User: The target is an acylphosphatase from Methanomicrobiales, or possibly one domain of it: MKTVEIKITGRVQGIGMRNCIRHLAGKLNIRGEVMNLPDGAVRIVATLDPILLDKFISTIYGCPRALIKDIETAEIQTRSFREFSILKTDD

The starting nanobody, numbered sequentially like the target, is: QVQLQESGGGLVQPGGSLRLSCAASGFISNIFEMRWYRQAPGEEREFVAFILSFTGFTNYADSVKGRFTISRDNGKNTLYLQMNSLKPEDTAVYFCVAKTYNFNYSWGQGTQVTVSS

Structure prediction before any mutation:
Amino acid sequence: MKTVEIKITGRVQGIGMRNCIRHLAGKLNIRGEVMNLPDGAVRIVATLDPILLDKFISTIYGCPRALIKDIETAEIQTRSFREFSILKTDD
Amino acid sequence: QVQLQESGGGLVQPGGSLRLSCAASGFISNIFEMRWYRQAPGEEREFVAFILSFTGFTNYADSVKGRFTISRDNGKNTLYLQMNSLKPEDTAVYFCVAKTYNFNYSWGQGTQVTVSS
Repeated sequence: MKTVEIKITGRVQGIGMRNCIRHLAGKLNIRGEVMNLPDGAVRIVATLDPILLDKFISTIYGCPRALIKDIETAEIQTRSFREFSILKTDD
Repeated sequence: QVQLQESGGGLVQPGGSLRLSCAASGFISNIFEMRWYRQAPGEEREFVAFILSFTGFTNYADSVKGRFTISRDNGKNTLYLQMNSLKPEDTAVYFCVAKTYNFNYSWGQGTQVTVSS
């Protein structure tokens, strides 16, 4: 298991993106969190088997109403999560 | 480790076509994602396209969508970028990048593409 940061850029806030991602993560048994960033991006922190990354990323592109420019991934310090949560920020 | 060798760059006229190749060697079964970036003089590197190894999912920058096609020959472990309807704005050094499941990055040296009359 590794902890990864996933940054999604484009027109991705205010359209139900975080709820879509939470549902997709639930279907893949991925734990972590998702939040809106002040620069307009969406950030995911997920602890997963890296082999699931390909499928997770590909299904995120299927979220309705999103206009995704890019999805970038990076490994970060390992964290444990009990669930996949939406972190509230000032929307 | 993964090593990347790019080829296929050159001078081409506007409206022309060019095909870039990126040969991957080493522990290539560990590659999760391959990308093309480009960089024009005095500018930051710009995302062009990526392809995911398992699903084959592809994505493109808006500036190249419909003109460029990323693909991969699994038998030869070669990444391609087919560039059609080239414009002067496409002039740049093009870089191939591989990301492994261990989150190690390998970069090619870059290949120059020049679109000019």

Model: Every structure and effect on binding here is a model's prediction, with no assay behind it.

User: What does F54L do in the binder's CDR2?

Model: Phe54 rests against the target's helical Asp54 and hydrogen-bonds to it through the backbone. The mutation is predicted to be beneficial, and this variant becomes the template. Leucine keeps both interactions, so the contacts leave the gain unexplained, though a ring appears unnecessary.

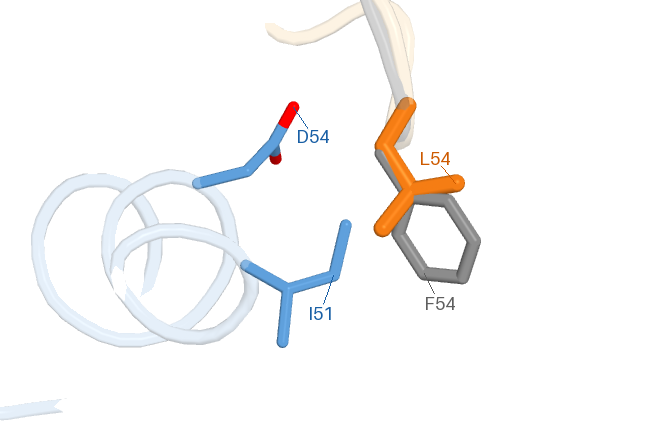
F54L near the target's Ile51 and Asp54, with the old side chain gray, the new one orange and target residues blue. Only one of the repeated predictions is pictured each time, with dashes for its possible hydrogen bonds; only those that persist from model to model count as bonds in the text.

User: What about R35K in CDR1?

Model: Arg35 forms a salt bridge with the target's Asp70 and a hydrogen bond to the Ile71 backbone. Lysine is predicted to be strongly deleterious, and the complex cannot be placed reliably. Charge alone seems insufficient: arginine's longer, forked end can probably reach both partners at once.

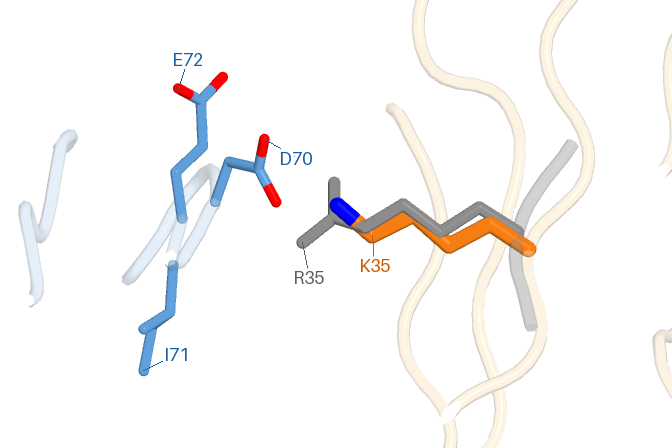
R35K beside the target's Asp70, Ile71 and Glu72.

User: How does Y101W fare in CDR3?

Model: Tyr101 lies against Pro50 and Ile51, at the start of the target's helix. This mutation is predicted to be highly deleterious. No dependable binding arrangement emerges, perhaps because the double ring is too bulky there.

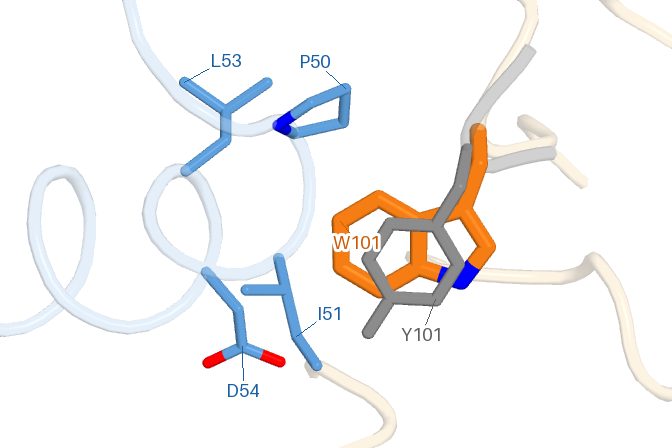
Y101W with the target's Pro50, Ile51, Leu53 and Asp54.

User: And R35I?

Model: This again replaces the arginine linked to the target's Asp70 and Ile71. A strongly deleterious effect is predicted, with the binder's position uncertain. Isoleucine has neither a charge nor a side-chain hydrogen-bond donor, so it presumably leaves both partners unsatisfied.

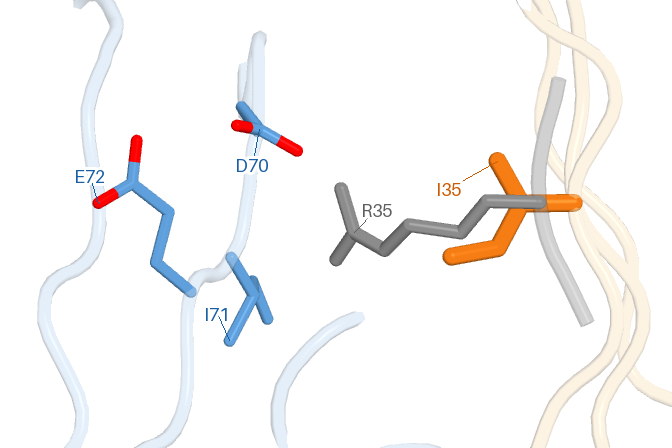
R35I next to the target's Asp70, Ile71 and Glu72.

User: What happens with F103R in CDR3?

Model: Phe103 nestles among the target's Lys2, Val4, Leu53, Thr73, Ala74 and Glu75, where strands meet the helix. Arginine is predicted to be severely deleterious and yields no reliable complex. Despite charged neighbors, the site probably needs a nonpolar group against its valine, leucine and alanine.

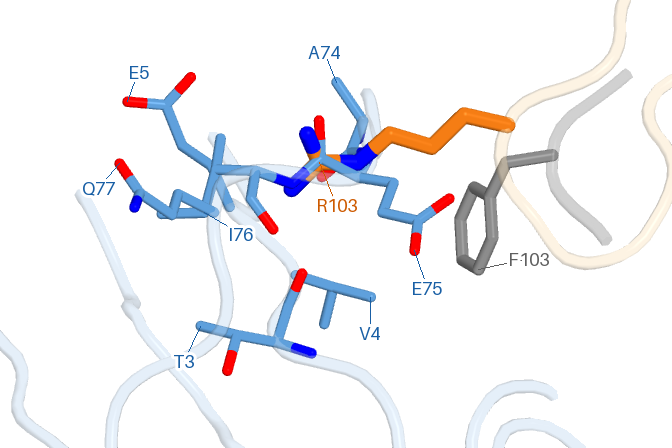
F103R laid onto the earlier design's pose, with the target's Thr3, Val4, Glu5 and Ala74 through Gln77.

User: What does Y101F change?

Model: It removes the hydroxyl from the ring touching the target's Pro50 and Ile51. The mutation is predicted to be neutral, so the template keeps tyrosine. Phenylalanine makes the same contacts, suggesting that the ring does the work.

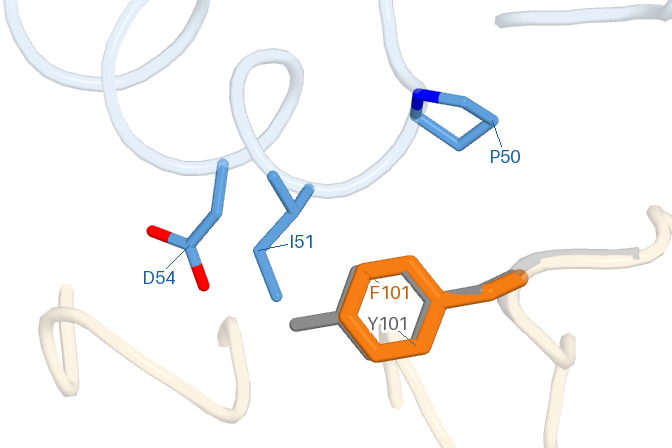
Y101F by the target's Pro50, Ile51 and Asp54.

User: How about F57W in CDR2?

Model: Phe57 covers Ser58 and Tyr61 on the target's helix. Tryptophan is predicted to be deleterious. It touches the same pair, and the binder's Thr55 now meets Ser58 too. These contacts do not account for the loss, although the larger ring may sit less comfortably.

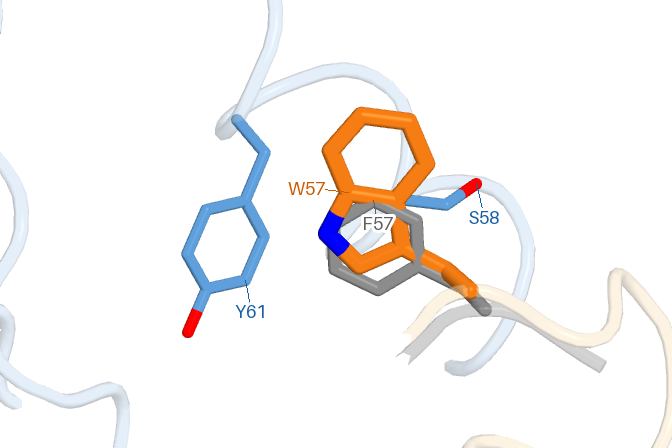
F57W against the target's Ser58 and Tyr61.

User: And T55I, in the same loop?

Model: Thr55 leans on the target's Asp54, hydrogen-bonding to it through both backbone and side chain. The prediction is strongly deleterious, without a trustworthy structure. Isoleucine removes the hydroxyl and adds bulk on a branch close to the backbone, which this turn may accommodate poorly.

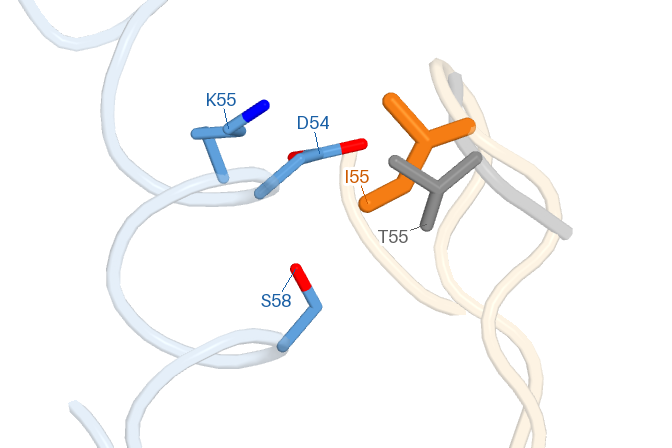
T55I near the target's Asp54, Lys55 and Ser58.

User: What does Y105I do in CDR3?

Model: Tyr105 hydrogen-bonds to the backbone of the target's Thr73. The mutation is predicted to be strongly beneficial and joins F54L in the template. Ile105 has no persistent contact with the target, so the contacts offer no explanation. It might instead support a favorable CDR3 shape.

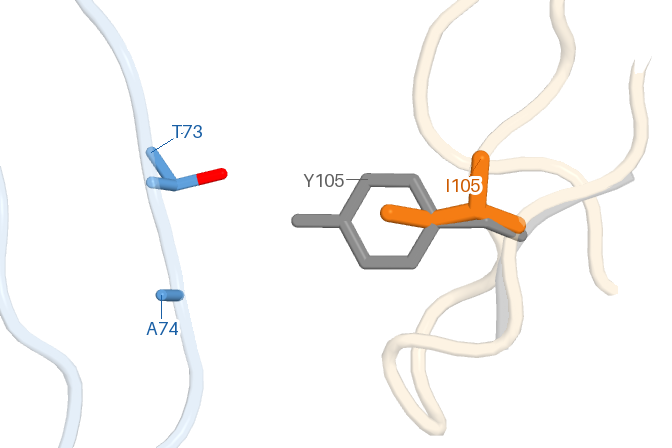
Y105I with the target's Thr73 and Ala74.

User: What about S29F in CDR1?

Model: Ser29 makes no lasting contact with the target. Phenylalanine is predicted to be highly deleterious, leaving the complex poorly defined. No direct interaction explains this, but a large ring could distort the loop that carries the binder's Phe32.

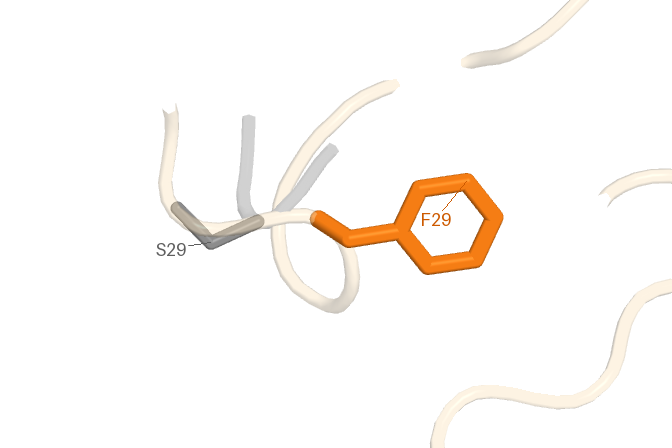
S29F, with no target residue close enough to be drawn.

User: How does I105N compare with the template?

Model: Ile105 has no steady partner on the target. Asparagine is predicted to be deleterious, and it finds no partner either. The difference may lie within the binder, where a compact nonpolar side chain could steady the loop better.

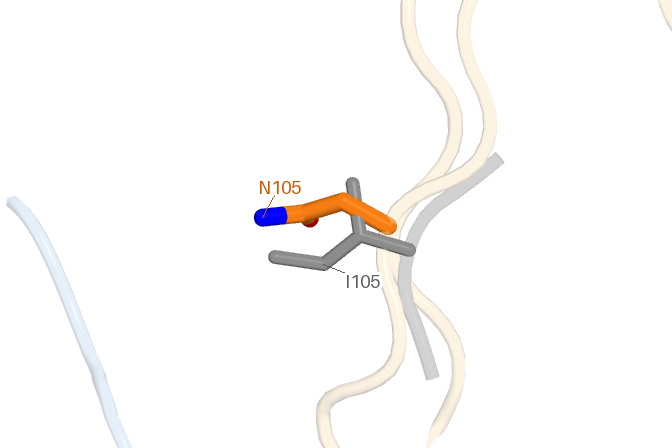
I105N, with no target residue near enough to show.

User: And L52I in CDR2?

Model: Leu52 sits against Asp54 and Ile57 of the target's helix. This mutation is predicted to be severely deleterious, and no convincing complex results. The two side chains are isomers, so shape is the likely cause: isoleucine branches closer to the backbone.

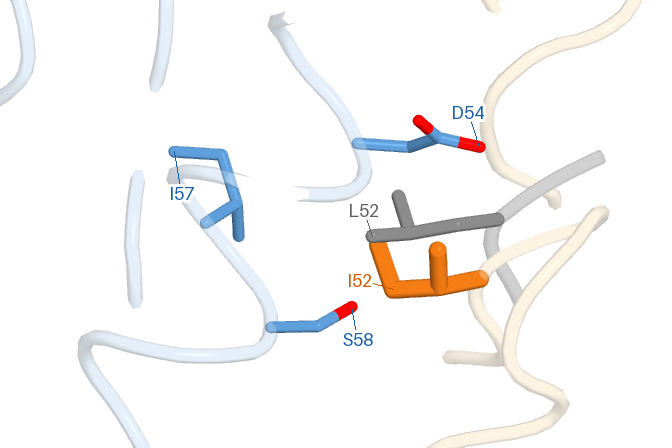
L52I beside the target's Asp54, Ile57 and Ser58.

User: What happens with Y101S?

Model: It removes the ring lying on the target's Pro50 and Ile51. A strongly deleterious effect is predicted. Serine only grazes the target's Lys2 and Pro50, and the binder's Phe103 loses touch with Thr73. Taken with tryptophan and phenylalanine, this suggests that a single six-membered ring fits best.

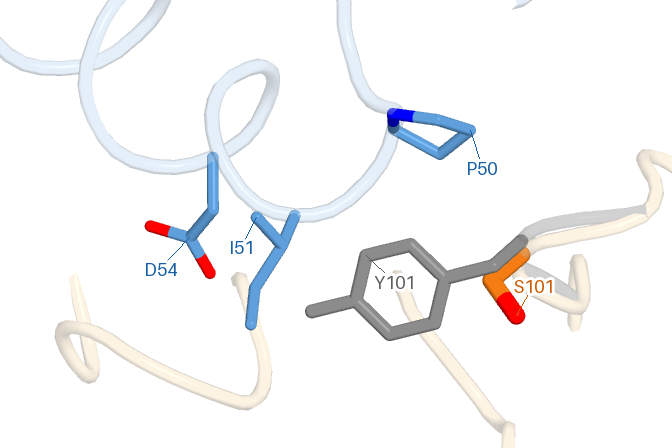
Y101S near the target's Pro50, Ile51 and Asp54.

User: What about L52T?

Model: This replaces the leucine against the target's Asp54 and Ile57. Threonine is predicted to be highly deleterious. It touches and hydrogen-bonds to Asp54 but no longer reaches Ile57.

Elsewhere, the binder's Arg35 gains a salt bridge to the target's Glu72, while its Tyr37 and Thr55 gain hydrogen bonds to Glu72 and Ser58, respectively. The binder's Phe32 and Thr55 stop packing against Asp54, and its Phe103 leaves Thr73. The added polar links apparently cannot replace the close fit that leucine provides.

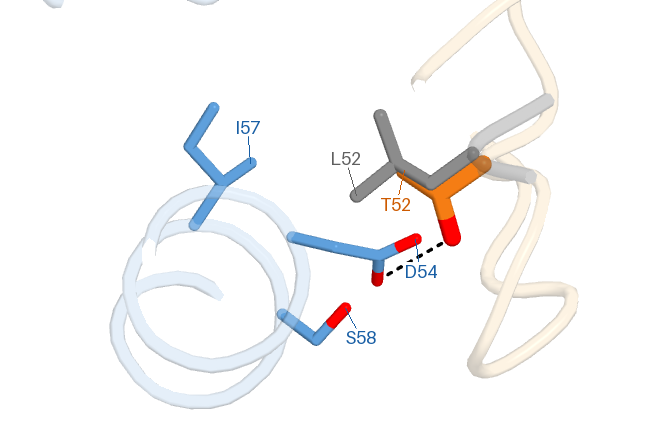
L52T with the target's Asp54, Ile57 and Ser58.

User: How does T55L fare?

Model: In the current template, Thr55 touches the target's Asp54 and hydrogen-bonds to it only through the backbone. The mutation is predicted to be neutral and is not carried forward. Leucine keeps both interactions and also reaches the target's Lys55. The hydroxyl therefore looks dispensable, and isoleucine's problem may have been shape, though it was assessed on an earlier template.

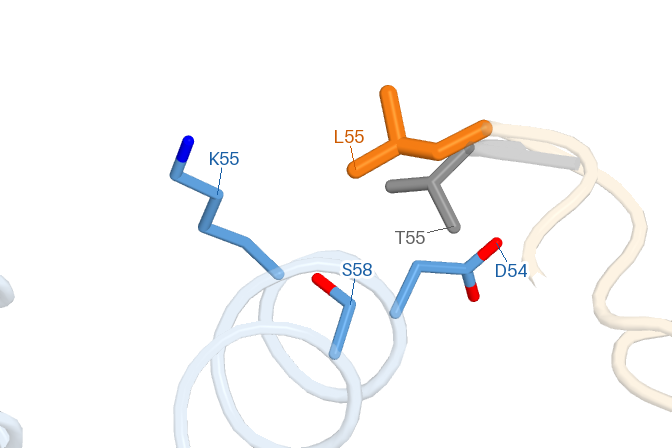
T55L by the target's Asp54, Lys55 and Ser58.

User: And F103Y?

Model: Phe103 occupies the site formed by the target's Lys2, Val4, Leu53 and Thr73 through Glu75. Tyrosine is predicted to be strongly deleterious, with no well-defined complex. Its hydroxyl may lack room or a partner, consistent with the apparent dislike of polar groups seen with arginine.

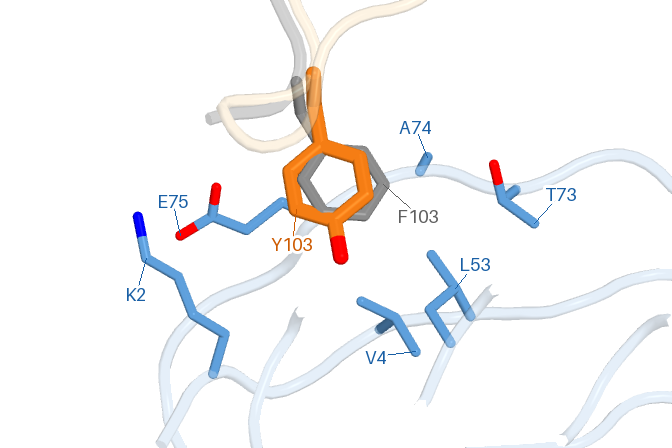
F103Y among the target's Lys2, Val4, Leu53, Thr73, Ala74 and Glu75.

User: What does F57P do?

Model: It takes away the ring on the target's Ser58 and Tyr61. The prediction is severely deleterious. Proline touches only Ser58, and the binder's Asn59 trades its hydrogen bond with Tyr61 for one with the target's Ile68 backbone. Proline probably leaves Tyr61 less covered and may also constrain the loop.

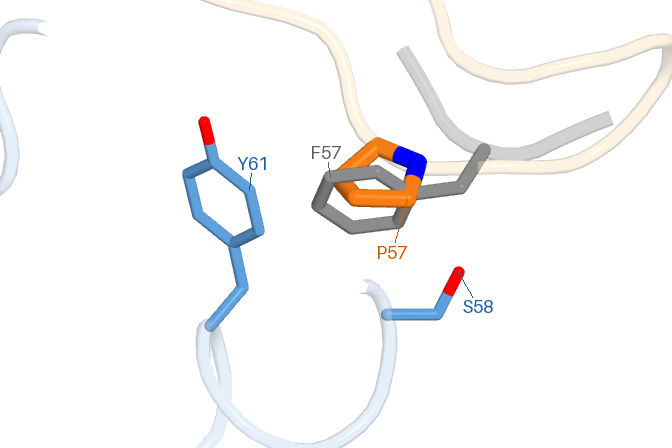
F57P next to the target's Ser58 and Tyr61.

User: What about L54F on this template?

Model: Leu54 now touches the target's Ile51 as well as Asp54, and retains the backbone hydrogen bond. Restoring phenylalanine is predicted to be deleterious. The Asp54 interactions remain but the Ile51 contact disappears, so leucine may fit this end of the helix more closely.

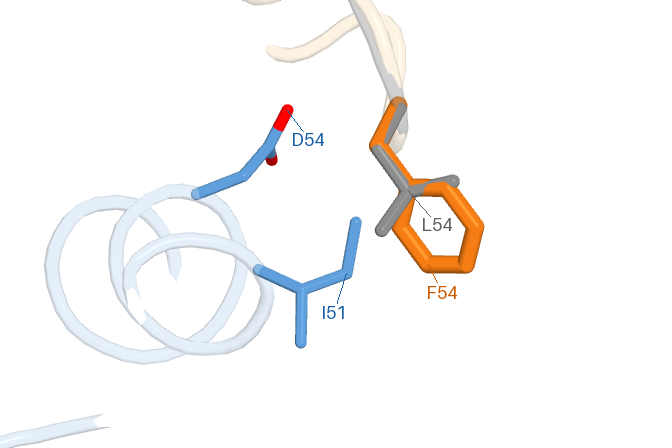
L54F near the target's Ile51 and Asp54.

User: How does F32Y fare in CDR1?

Model: Phe32 presses against the target's Leu53, Asp54 and Ile57. Tyrosine is predicted to be strongly deleterious. It keeps only Leu53 of these and hydrogen-bonds to the target's Thr73, while the binder's Phe103 gains Pro50 but loses Thr73 and Ala74. Accommodating the hydroxyl seems to displace both rings.

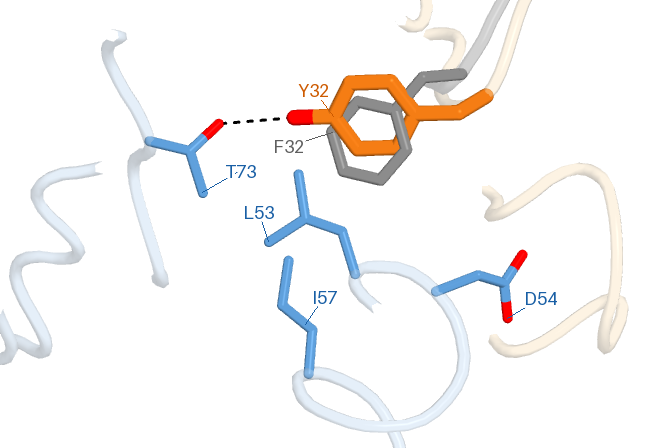
F32Y with the target's Leu53, Asp54, Ile57 and Thr73.

User: Which design is best overall?

Model: The template carrying F54L and Y105I is predicted to be far better than the start, with moderate confidence in its modelled interface.

Its sequence is: QVQLQESGGGLVQPGGSLRLSCAASGFISNIFEMRWYRQAPGEEREFVAFILSLTGFTNYADSVKGRFTISRDNGKNTLYLQMNSLKPEDTAVYFCVAKTYNFNISWGQGTQVTVSS

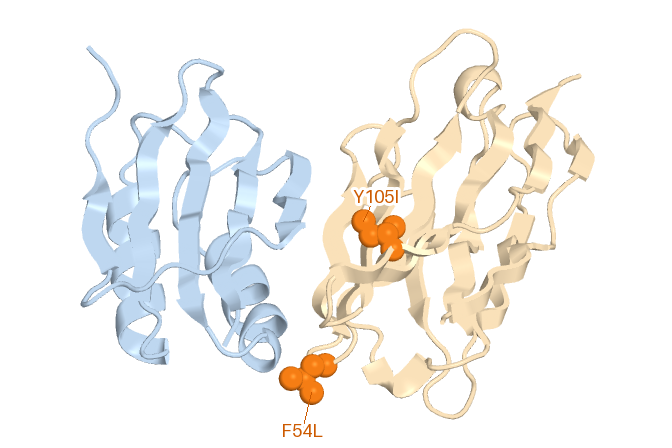
The whole final complex, with the target pale blue, the binder pale orange and side chains that differ from the start as orange spheres.

User: What does this target want from a binder?

Model: The predictions favor closely fitted nonpolar side chains along the target's helix and neighboring strands. On the binder, that means phenylalanine at 32 and 103, leucine at 52 and 54, phenylalanine at 57, and tyrosine or phenylalanine at 101. Position 55 accepts threonine or leucine. Off the interface, serine is preferred to phenylalanine at 29, and isoleucine to tyrosine or asparagine at 105.

They also favor Arg35 as a polar anchor to the target's Asp70 and Ile71. The binder's Phe47, Phe50, Ser53, Asn59 and Lys99 make further modelled contacts, but none was varied, so their importance is unknown.

The predictions disfavor hydroxyls on the rings at 32 and 103, arginine at 103, tryptophan at 57 or 101, proline at 57, serine at 101, lysine or isoleucine at 35, isoleucine at 52 or 55, and threonine at 52. Here, an extra hydrogen bond is not predicted to pay off when it costs nonpolar packing.